# Fitting a minibinder to a small helix with a charged rim

How does a binder hold on to a surface that is nonpolar in the middle and charged around the edges? That is the problem posed by this site on a DUF6883 domain-containing protein from Methylobacterium. A helix presents glycine, alanine and isoleucine, with acidic and basic side chains close by, and a binder must cover the nonpolar atoms without cutting the charged groups off from water or a partner.

Target sequence: MHRLLAVGDYLPDVHCPLVKVTGYLLSPDPRVDGQGKRAFFEAFGFKREHPGALISALEIHGVENPVVRCRKDEWGFYWECSGPLKCPNGREPTVKTVWILRPGQEIPSLVTAVPD

Starting minibinder, 86 residues: MSKRARAREYVRKGSKRLLAALKAGDKEAADRILLKQLKFLARNKSRRAFRELMFAYYAGEPEVSDFEPSAKAQRMIERVKRRLRR

A model of the two together, with the target as the first chain:
């Protein structure tokens, strides 16, 4: 049974896979990171060599900021959360995180994270 | 004070000591503090406190250190994760 969370609600739990950080958000490959996501996160003190900080920060972000948009498609339910991201340099830039709950999954997983 | 509020307070205090040990480069002390916090969270379940603890550790870890916790700490992290999913 899918959880139907609306705008203004909070996700009870989220999961940020390691590969989403090392292979996407902090990817050294310009074909993967054509939008400069790595440069953004590195400016705030995140490092690909220490992915746990970004994983932890995104998982905090996804449960401590309210849902600002939700949608559904053939792949599952999506929630977007917006608010401050805890960063190693002590700054808290506004970030949007996108989470998907696929059929058969119990915990939404990260799709992307971008400056907001 | 609720269980979650108590866990957050405990972890907040421990995280200050953890960050100080990491900044001093005292990995042995940092590992001891981290393990103590994880042991507490295994018995006093709080997803929020666990996430705050993990962020404090990884954000405070010196640049030249291993990006993974000690083997003992890694095993305890997985143990806490399993208990939080129950």
């Amino acid at each position: 049974m899918h959880r139907l969370l609306a705008v203004g609600d909070y996700l009870p739990d989220v999961h940020c896979p390691l590969v989403k950080v090392t292979g996407y958000l902090l990817s050294p490959d310009p074909r993967v990171d054509g939008q400069g996501k790595r440069a953004f996160f590195e400016a705030f003190g995140f490092k690909r060599e220490h992915p746990g900080a970004l994983i932890s920060a995104l998982e905090i972000h996804g449960v401590e900021n309210p849902v600002v948009r939700c949608r559904k498609d053939e792949w599952g339910f999506y929630w977007e959360c917006s608010g401050p991201l805890k960063c190693p340099n002590g700054r808290e830039p506004t970030v949007k995180t996108v989470w998907i709950l696929r059929p058969g999954q119990e915990i939404p997983s990260l799709v992307t994270a971008v400056p907001d | 004070m609720s269980k979650r509020a108590r866990a957050r307070e405990y972890v907040r205090k421990g995280s200050k000591r953890l960050l100080a040990a990491l900044k001093a480069g005292d990995k042995e002390a940092a590992d001891r503090i981290l393990l103590k916090q994880l042991k507490f969270l295994a018995r006093n379940k709080s997803r929020r406190a666990f996430r705050e603890l993990m962020f404090a550790y990884y954000a405070g870890e010196p640049e030249v250190s291993d990006f993974e916790p000690s083997a003992k700490a890694q095993r305890m992290i997985e143990r806490v994760k399993r208990r939080l999913r129950r």

All structures and outcomes here come from computer prediction, and none has been measured.

At the start, the binder meets the target mainly through its third helix. Its Arg47 and Arg51 form salt bridges with target Asp13, and its Arg48 pairs with target Glu64. Farther along, binder Phe55, Tyr58 and Ala59 lie against the target's helix and a neighbouring loop. Each mutant is made from the working design, meaning the best so far, and is compared with it.

## The target's helix and the loop beside it

What happens when Y58F removes the hydroxyl from Tyr58 in the binder's third helix?

Result: Y58F comes out behind in the prediction, and Tyr58 stays. The tyrosine rests against target Gly52 and Ala53, whereas the mutant cannot be placed on the target with confidence. Since the ring is preserved, a reasonable inference is that this position benefits from a polar group at the ring's edge.

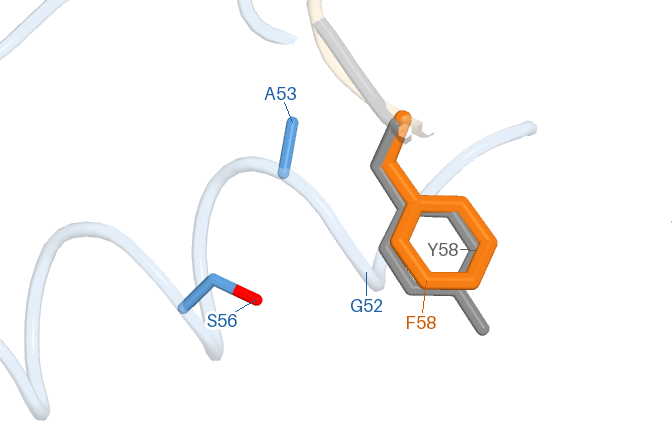
Y58F near target Gly52, Ala53 and Ser56, with the old side chain in gray, the new one in orange and the target's residues in blue. Each close-up shows one of several predicted models, with close polar atoms joined by dashes; the text follows the consensus of the predictions, so the two can differ.

How does the design fare with L19Y, which exchanges leucine for tyrosine in the binder's first helix?

Result: Computed binding goes up, and L19Y enters the working design. Leu19 has no consistent contact with the target, but Tyr19 makes a hydrogen bond to the backbone of target Pro88. Tyrosine is longer than leucine and ends in a hydrogen-bond donor, which probably lets the first helix reach a carbonyl that leucine cannot use.

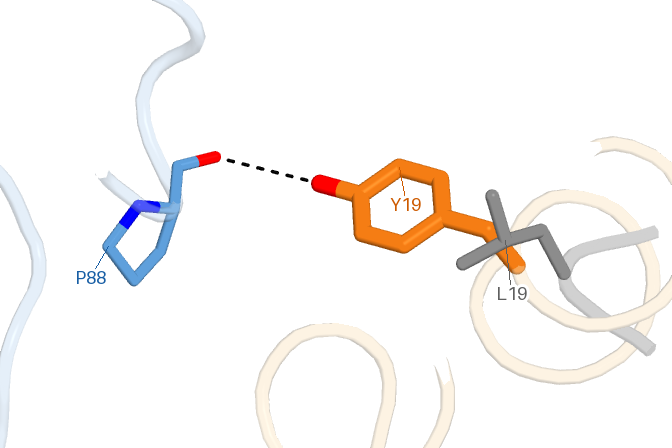
L19Y beside target Pro88.

## The acidic edge

What does R51L do by placing a leucine in the binder's third helix?

Result: The mutant scores far below the working design and is dropped. Arg51 forms a salt bridge with target Asp13 while lying against target Ile60 and Val63; with leucine, no reliable complex emerges. Leucine might suit those nonpolar neighbours, but it is shorter and uncharged. The position seems to need arginine's reach to the carboxylate as well as its hydrocarbon stem.

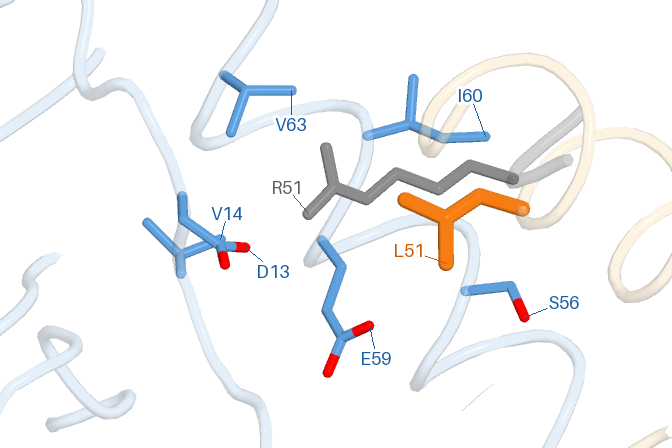
R51L among target Asp13, Val14, Glu59, Ile60 and Val63.

Suppose A5G, R43K and R48K are made together, in the binder's first, second and third helices respectively. What follows?

Result: Computed binding goes down sharply, and none of these mutations is kept. Of the original residues, only Arg48 steadily touches the target, resting on Glu64 and pairing with its charge. The mutant has no dependable placement. Lysine keeps the charge but lacks arginine's broad hydrogen-bonding tip, and glycine tends to loosen helices. Either could matter, as could the change at position 43, so the loss cannot be assigned to one mutation.

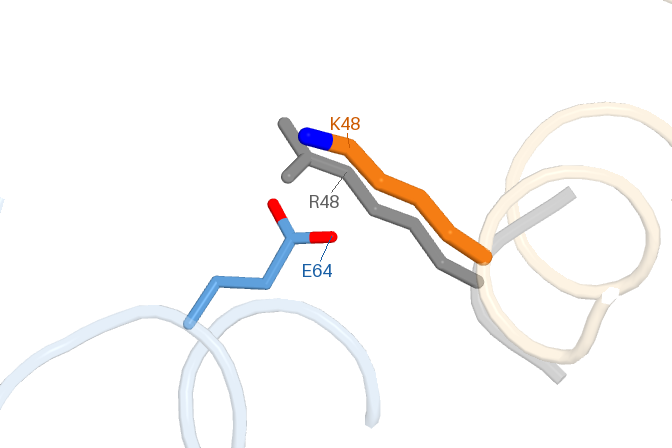
R48K opposite target Glu64.

## The histidine loop and the central patch

E61K reverses a charge in the loop after the binder's third helix. What is the effect?

Result: E61K is superior by the score and is carried forward. Glu61 only grazes target His50, whereas Lys61 packs against it. Elsewhere, binder Arg51 gains a salt bridge with target Glu59 and leaves Val63, while binder Phe55 picks up target Phe46 and Ala53 and leaves Ser56. The benefit may lie in this wider resettling as much as in the lysine's own contact.

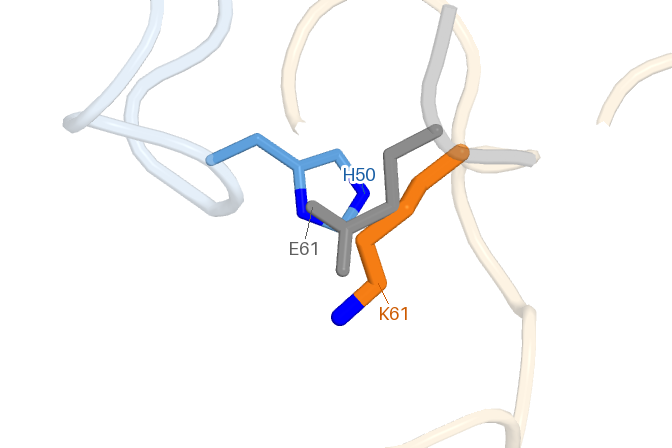
E61K next to target His50.

What comes of combining R51K and F55H in the binder's third helix with E63S in the following loop?

Result: This mutant falls far behind in the prediction, so the working design stands. Before the change, Arg51 bridges to target Asp13 and Glu59 and hydrogen-bonds to the backbone of Val14. Phe55 nestles among target Phe46, Ala53, Ala57, Lys86, Cys87 and Pro88, and Glu63 leans on target Lys47. Afterwards the binder's position is uncertain. Lysine may be unable to maintain the arginine's network, and histidine may be too polar for the central patch, but their effects and that of the serine are not separated.

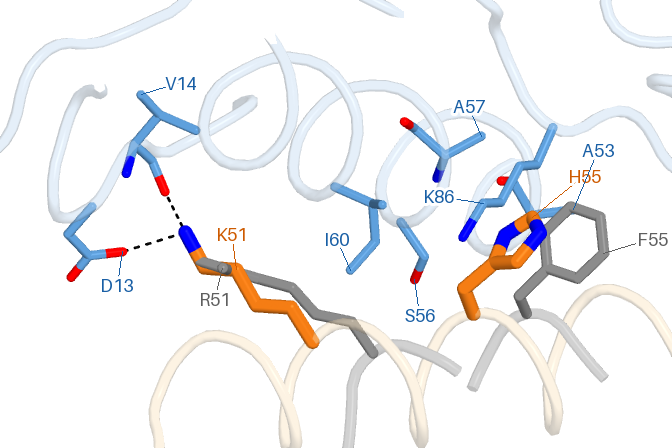
F55H and R51K with target Asp13, Val14, Ala53, Ala57, Ile60 and Lys86.

How does Y58H, which puts a smaller, nitrogen-containing ring at binder position 58, compare?

Result: Y58H scores above the working design and replaces it. Tyr58 at this stage touches target His50, Gly52 and Ala53, and His58 keeps only Gly52 and Ala53, so the contacts alone do not explain the gain. Glycine and alanine leave the target's backbone fairly exposed, and a compact polar ring may sit more comfortably there. That reading also fits the earlier loss with phenylalanine.

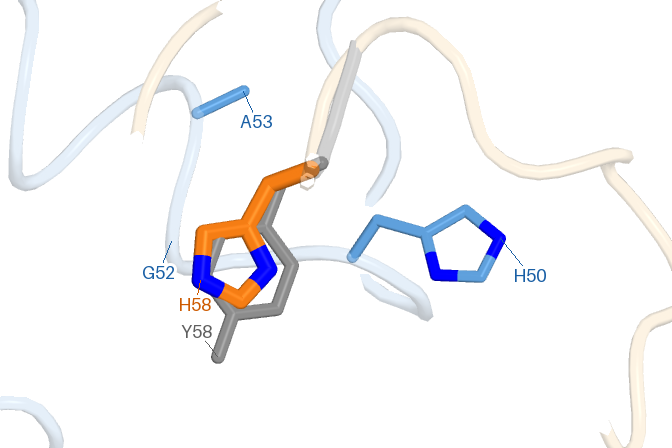
Y58H near target His50, Gly52 and Ala53.

What if E52F trades a carboxylate for an aromatic ring in the binder's third helix?

Result: E52F is far inferior by the score, and Glu52 remains. The glutamate merely brushes target Ile60, while Phe52 packs against target Ile60 and Lys86. However, binder Phe55 loses target Phe46 and gains Ser56, and binder Pro62 loses its backbone hydrogen bond to target His50. The added bulk appears to buy local packing at the cost of more useful contacts elsewhere.

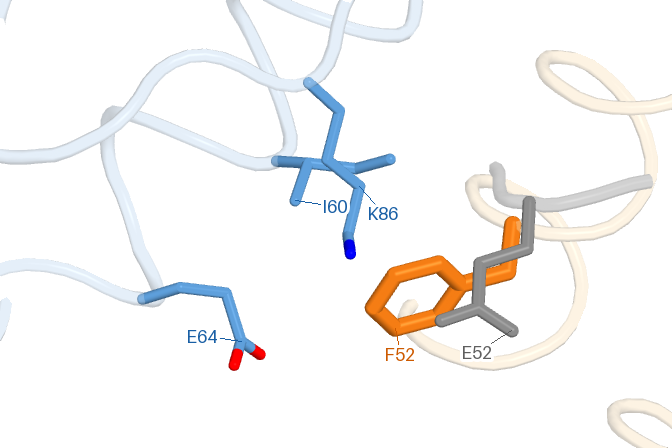
E52F with target Ile60, Glu64 and Lys86.

F55V puts a small, branched hydrocarbon in the middle of the binder's third helix. Where does it rank?

Result: Computed binding goes down steeply, and F55V is discarded. Phe55 spans the patch from target Ala53 and Ala57 to Phe46, Lys86, Cys87 and Pro88; the valine mutant yields no trustworthy arrangement. Being nonpolar is evidently not enough. Valine is probably too short to fill this space, and its branching near the backbone is also less favorable in a helix.

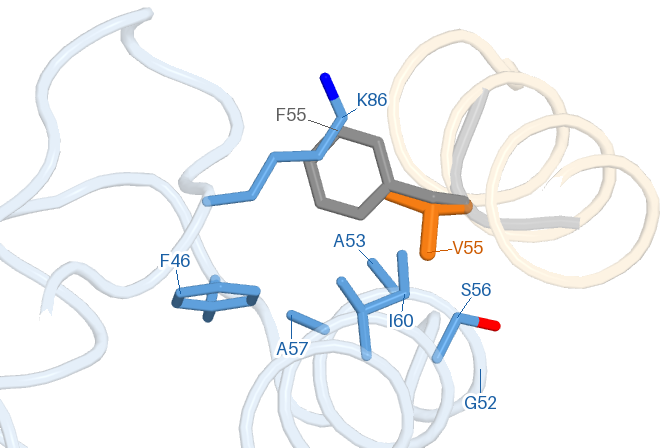
F55V, with the mutant laid onto the earlier design's pose, among target Phe46, Ala53, Ala57, Ile60 and Lys86.

## The rim of the interface and the binder's outer positions

What does the charge reversal R85D do near the binder's C-terminus?

Result: The mutant scores about level with the working design and is not adopted. Neither Arg85 nor Asp85 holds a steady contact with the target, which likely explains why the sign of the charge matters so little.

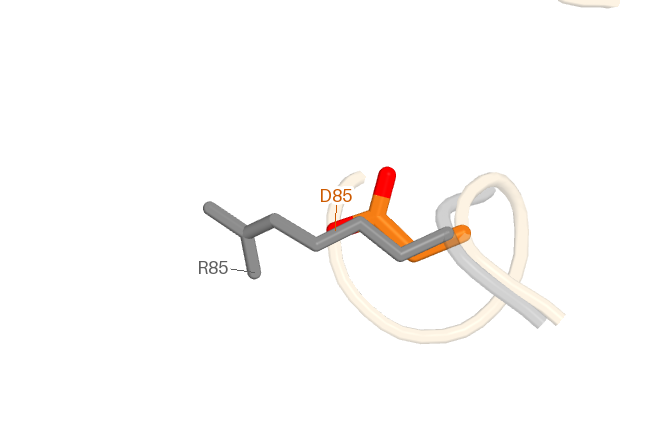
R85D, with no target residue close enough to be drawn.

How does R47Y, a tyrosine near the start of the binder's third helix, turn out?

Result: R47Y comes out behind in the prediction, so Arg47 is retained. The arginine's salt bridge with target Asp13 gives way to a glancing touch from tyrosine. A hydroxyl can in principle hydrogen-bond to a carboxylate, but no such bond appears here, and losing the charge pair is the likely cost.

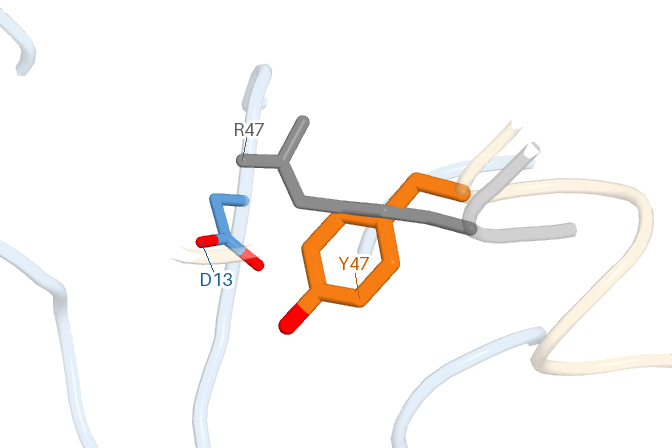
R47Y beside target Asp13.

What happens when H58F replaces the binder's histidine ring with a phenyl ring?

Result: H58F scores far below the working design, which keeps His58. Both rings lie against target Gly52 and Ala53, but with phenylalanine the binder shifts on the target. Its Phe55 parts from target Phe46, and its Pro62 loses the backbone hydrogen bond to target His50. Phenylalanine has now lost to both tyrosine and histidine, which suggests that a polar ring here helps seat the rest of the interface.

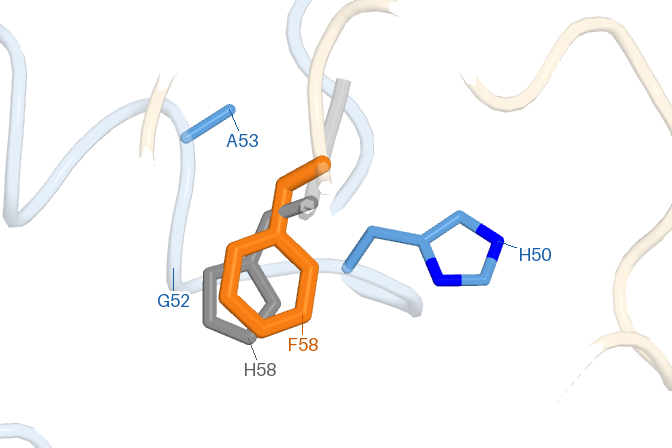
H58F near target His50, Gly52 and Ala53.

M54L exchanges one nonpolar side chain for another in the binder's third helix. With what outcome?

Result: Computed binding is essentially unchanged, and Met54 stays. Methionine and leucine each just skim target Ser56. Both suit a helix, and this marginal contact seems not to distinguish them.

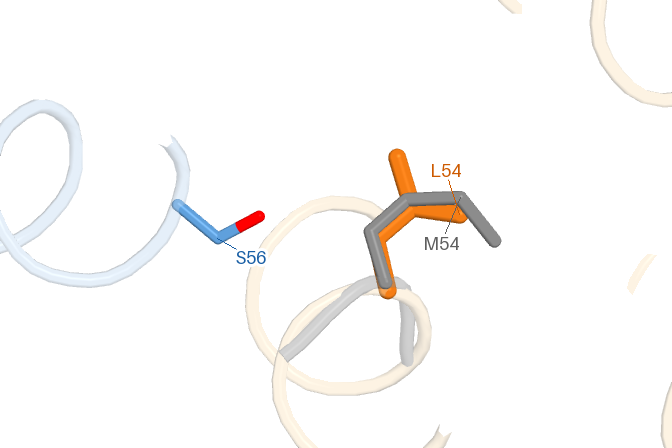
M54L next to target Ser56.

What is the joint effect of K45P in the loop before the binder's third helix, I77W in its fourth helix and R85D in its tail?

Result: The combination comes out ahead in the prediction, and all three mutations join the working design. None of these positions has a steady target contact before or after. Elsewhere, binder Tyr19 recovers its hydrogen bond to the backbone of target Pro88, which had lapsed along the way, and binder Glu63 gains packing against target Glu49. Proline might stiffen the loop, or tryptophan might adjust the helical bundle. R85D made little difference alone, but the source of the gain remains unresolved.

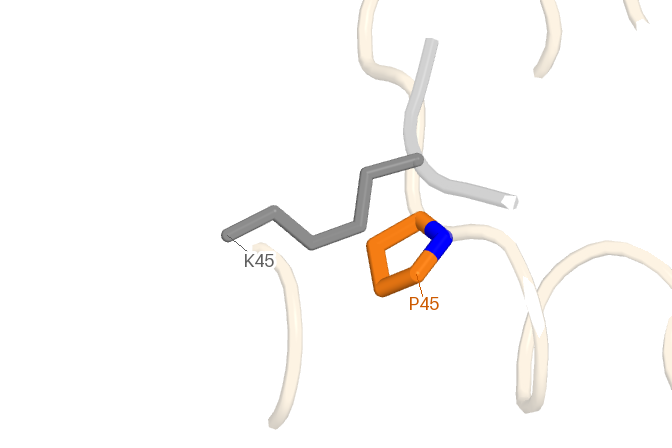
K45P, with no target residue near enough to be shown.

How does the design respond to R86Q, which neutralizes the binder's C-terminal side chain?

Result: R86Q is about even by the score, and Arg86 is left in place. The arginine lightly touches target Asp13 and Ile107, and glutamine makes no lasting contact. Unlike the salt bridge from binder Arg47, this loose approach to Asp13 appears to contribute little.

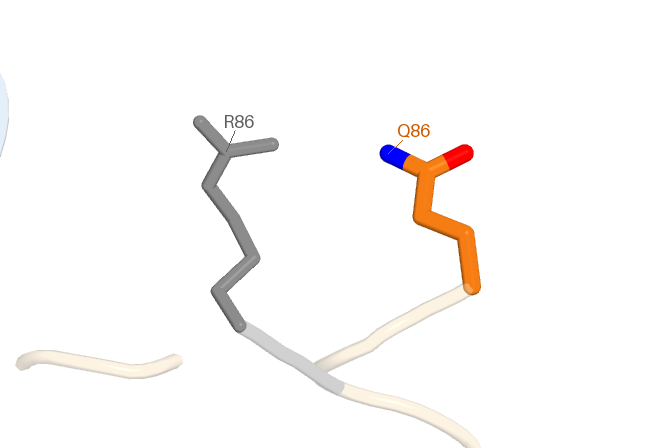
R86Q, with the old binder laid onto the new pose and no target residue close enough to be drawn.

What does E63N do by putting a shorter, neutral side chain in the loop after the binder's third helix?

Result: The prediction is roughly a tie, and the working design keeps Glu63. The glutamate lies against target Lys47 and Glu49 and makes a backbone hydrogen bond to His50, though its charge sits near the like charge of Glu49. Asn63 has no stable target contact. Binder Pro62 exchanges its hydrogen bond to target His50 for packing against Lys47 and His50, and binder Arg48 loses its salt bridge with target Glu64. Relief from repulsion and the new packing may offset the lost bonds.

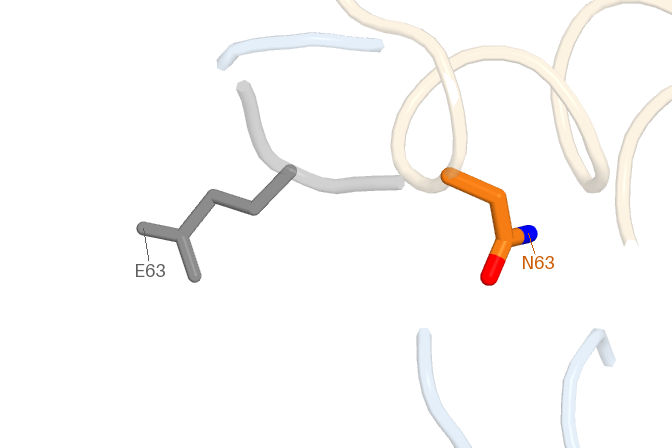
E63N, with the old binder laid onto the new pose and no target residue within drawing range.

## The interface as a whole

The best design carries L19Y, K45P, Y58H, E61K, I77W and R85D. It scores far above the starting design, and its interface is predicted with confidence.

Final sequence: MSKRARAREYVRKGSKRLYAALKAGDKEAADRILLKQLKFLARNPSRRAFRELMFAYHAGKPEVSDFEPSAKAQRMWERVKRRLDR

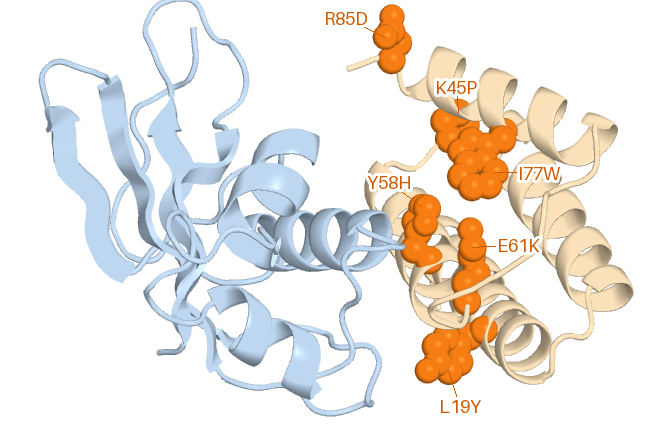
The whole final complex, with the target in pale blue, the binder in pale orange and the side chains that differ from the start as orange spheres.

The predictions favor an interface carried by the binder's third helix, with a large nonpolar ring, Phe55, on the patch around target Phe46, Ala53, Ala57 and Pro88. Along the acidic edge they favor long, positive side chains: binder Arg51 for target Asp13 and Glu59, and binder Arg47 for Asp13. Binder Arg48 pairs with target Glu64, although its importance is never tested alone.

Around this core, the preferred binder residues are a polar ring at position 58, with histidine the best of those tried, a tyrosine at 19 that reaches the backbone of target Pro88, and a lysine at 61 against target His50. Binder positions 54, 63, 85 and 86 tolerate the single mutations tried, and changes away from the contact surface can help as a group.

The predictions argue against shrinking binder Phe55 to valine, replacing Arg47 or Arg51 with neutral residues, and placing phenylalanine at 52 or 58. Extra nonpolar surface is best avoided where it unsettles the contact between binder Phe55 and target Phe46, or the hydrogen bond from the binder's loop to target His50.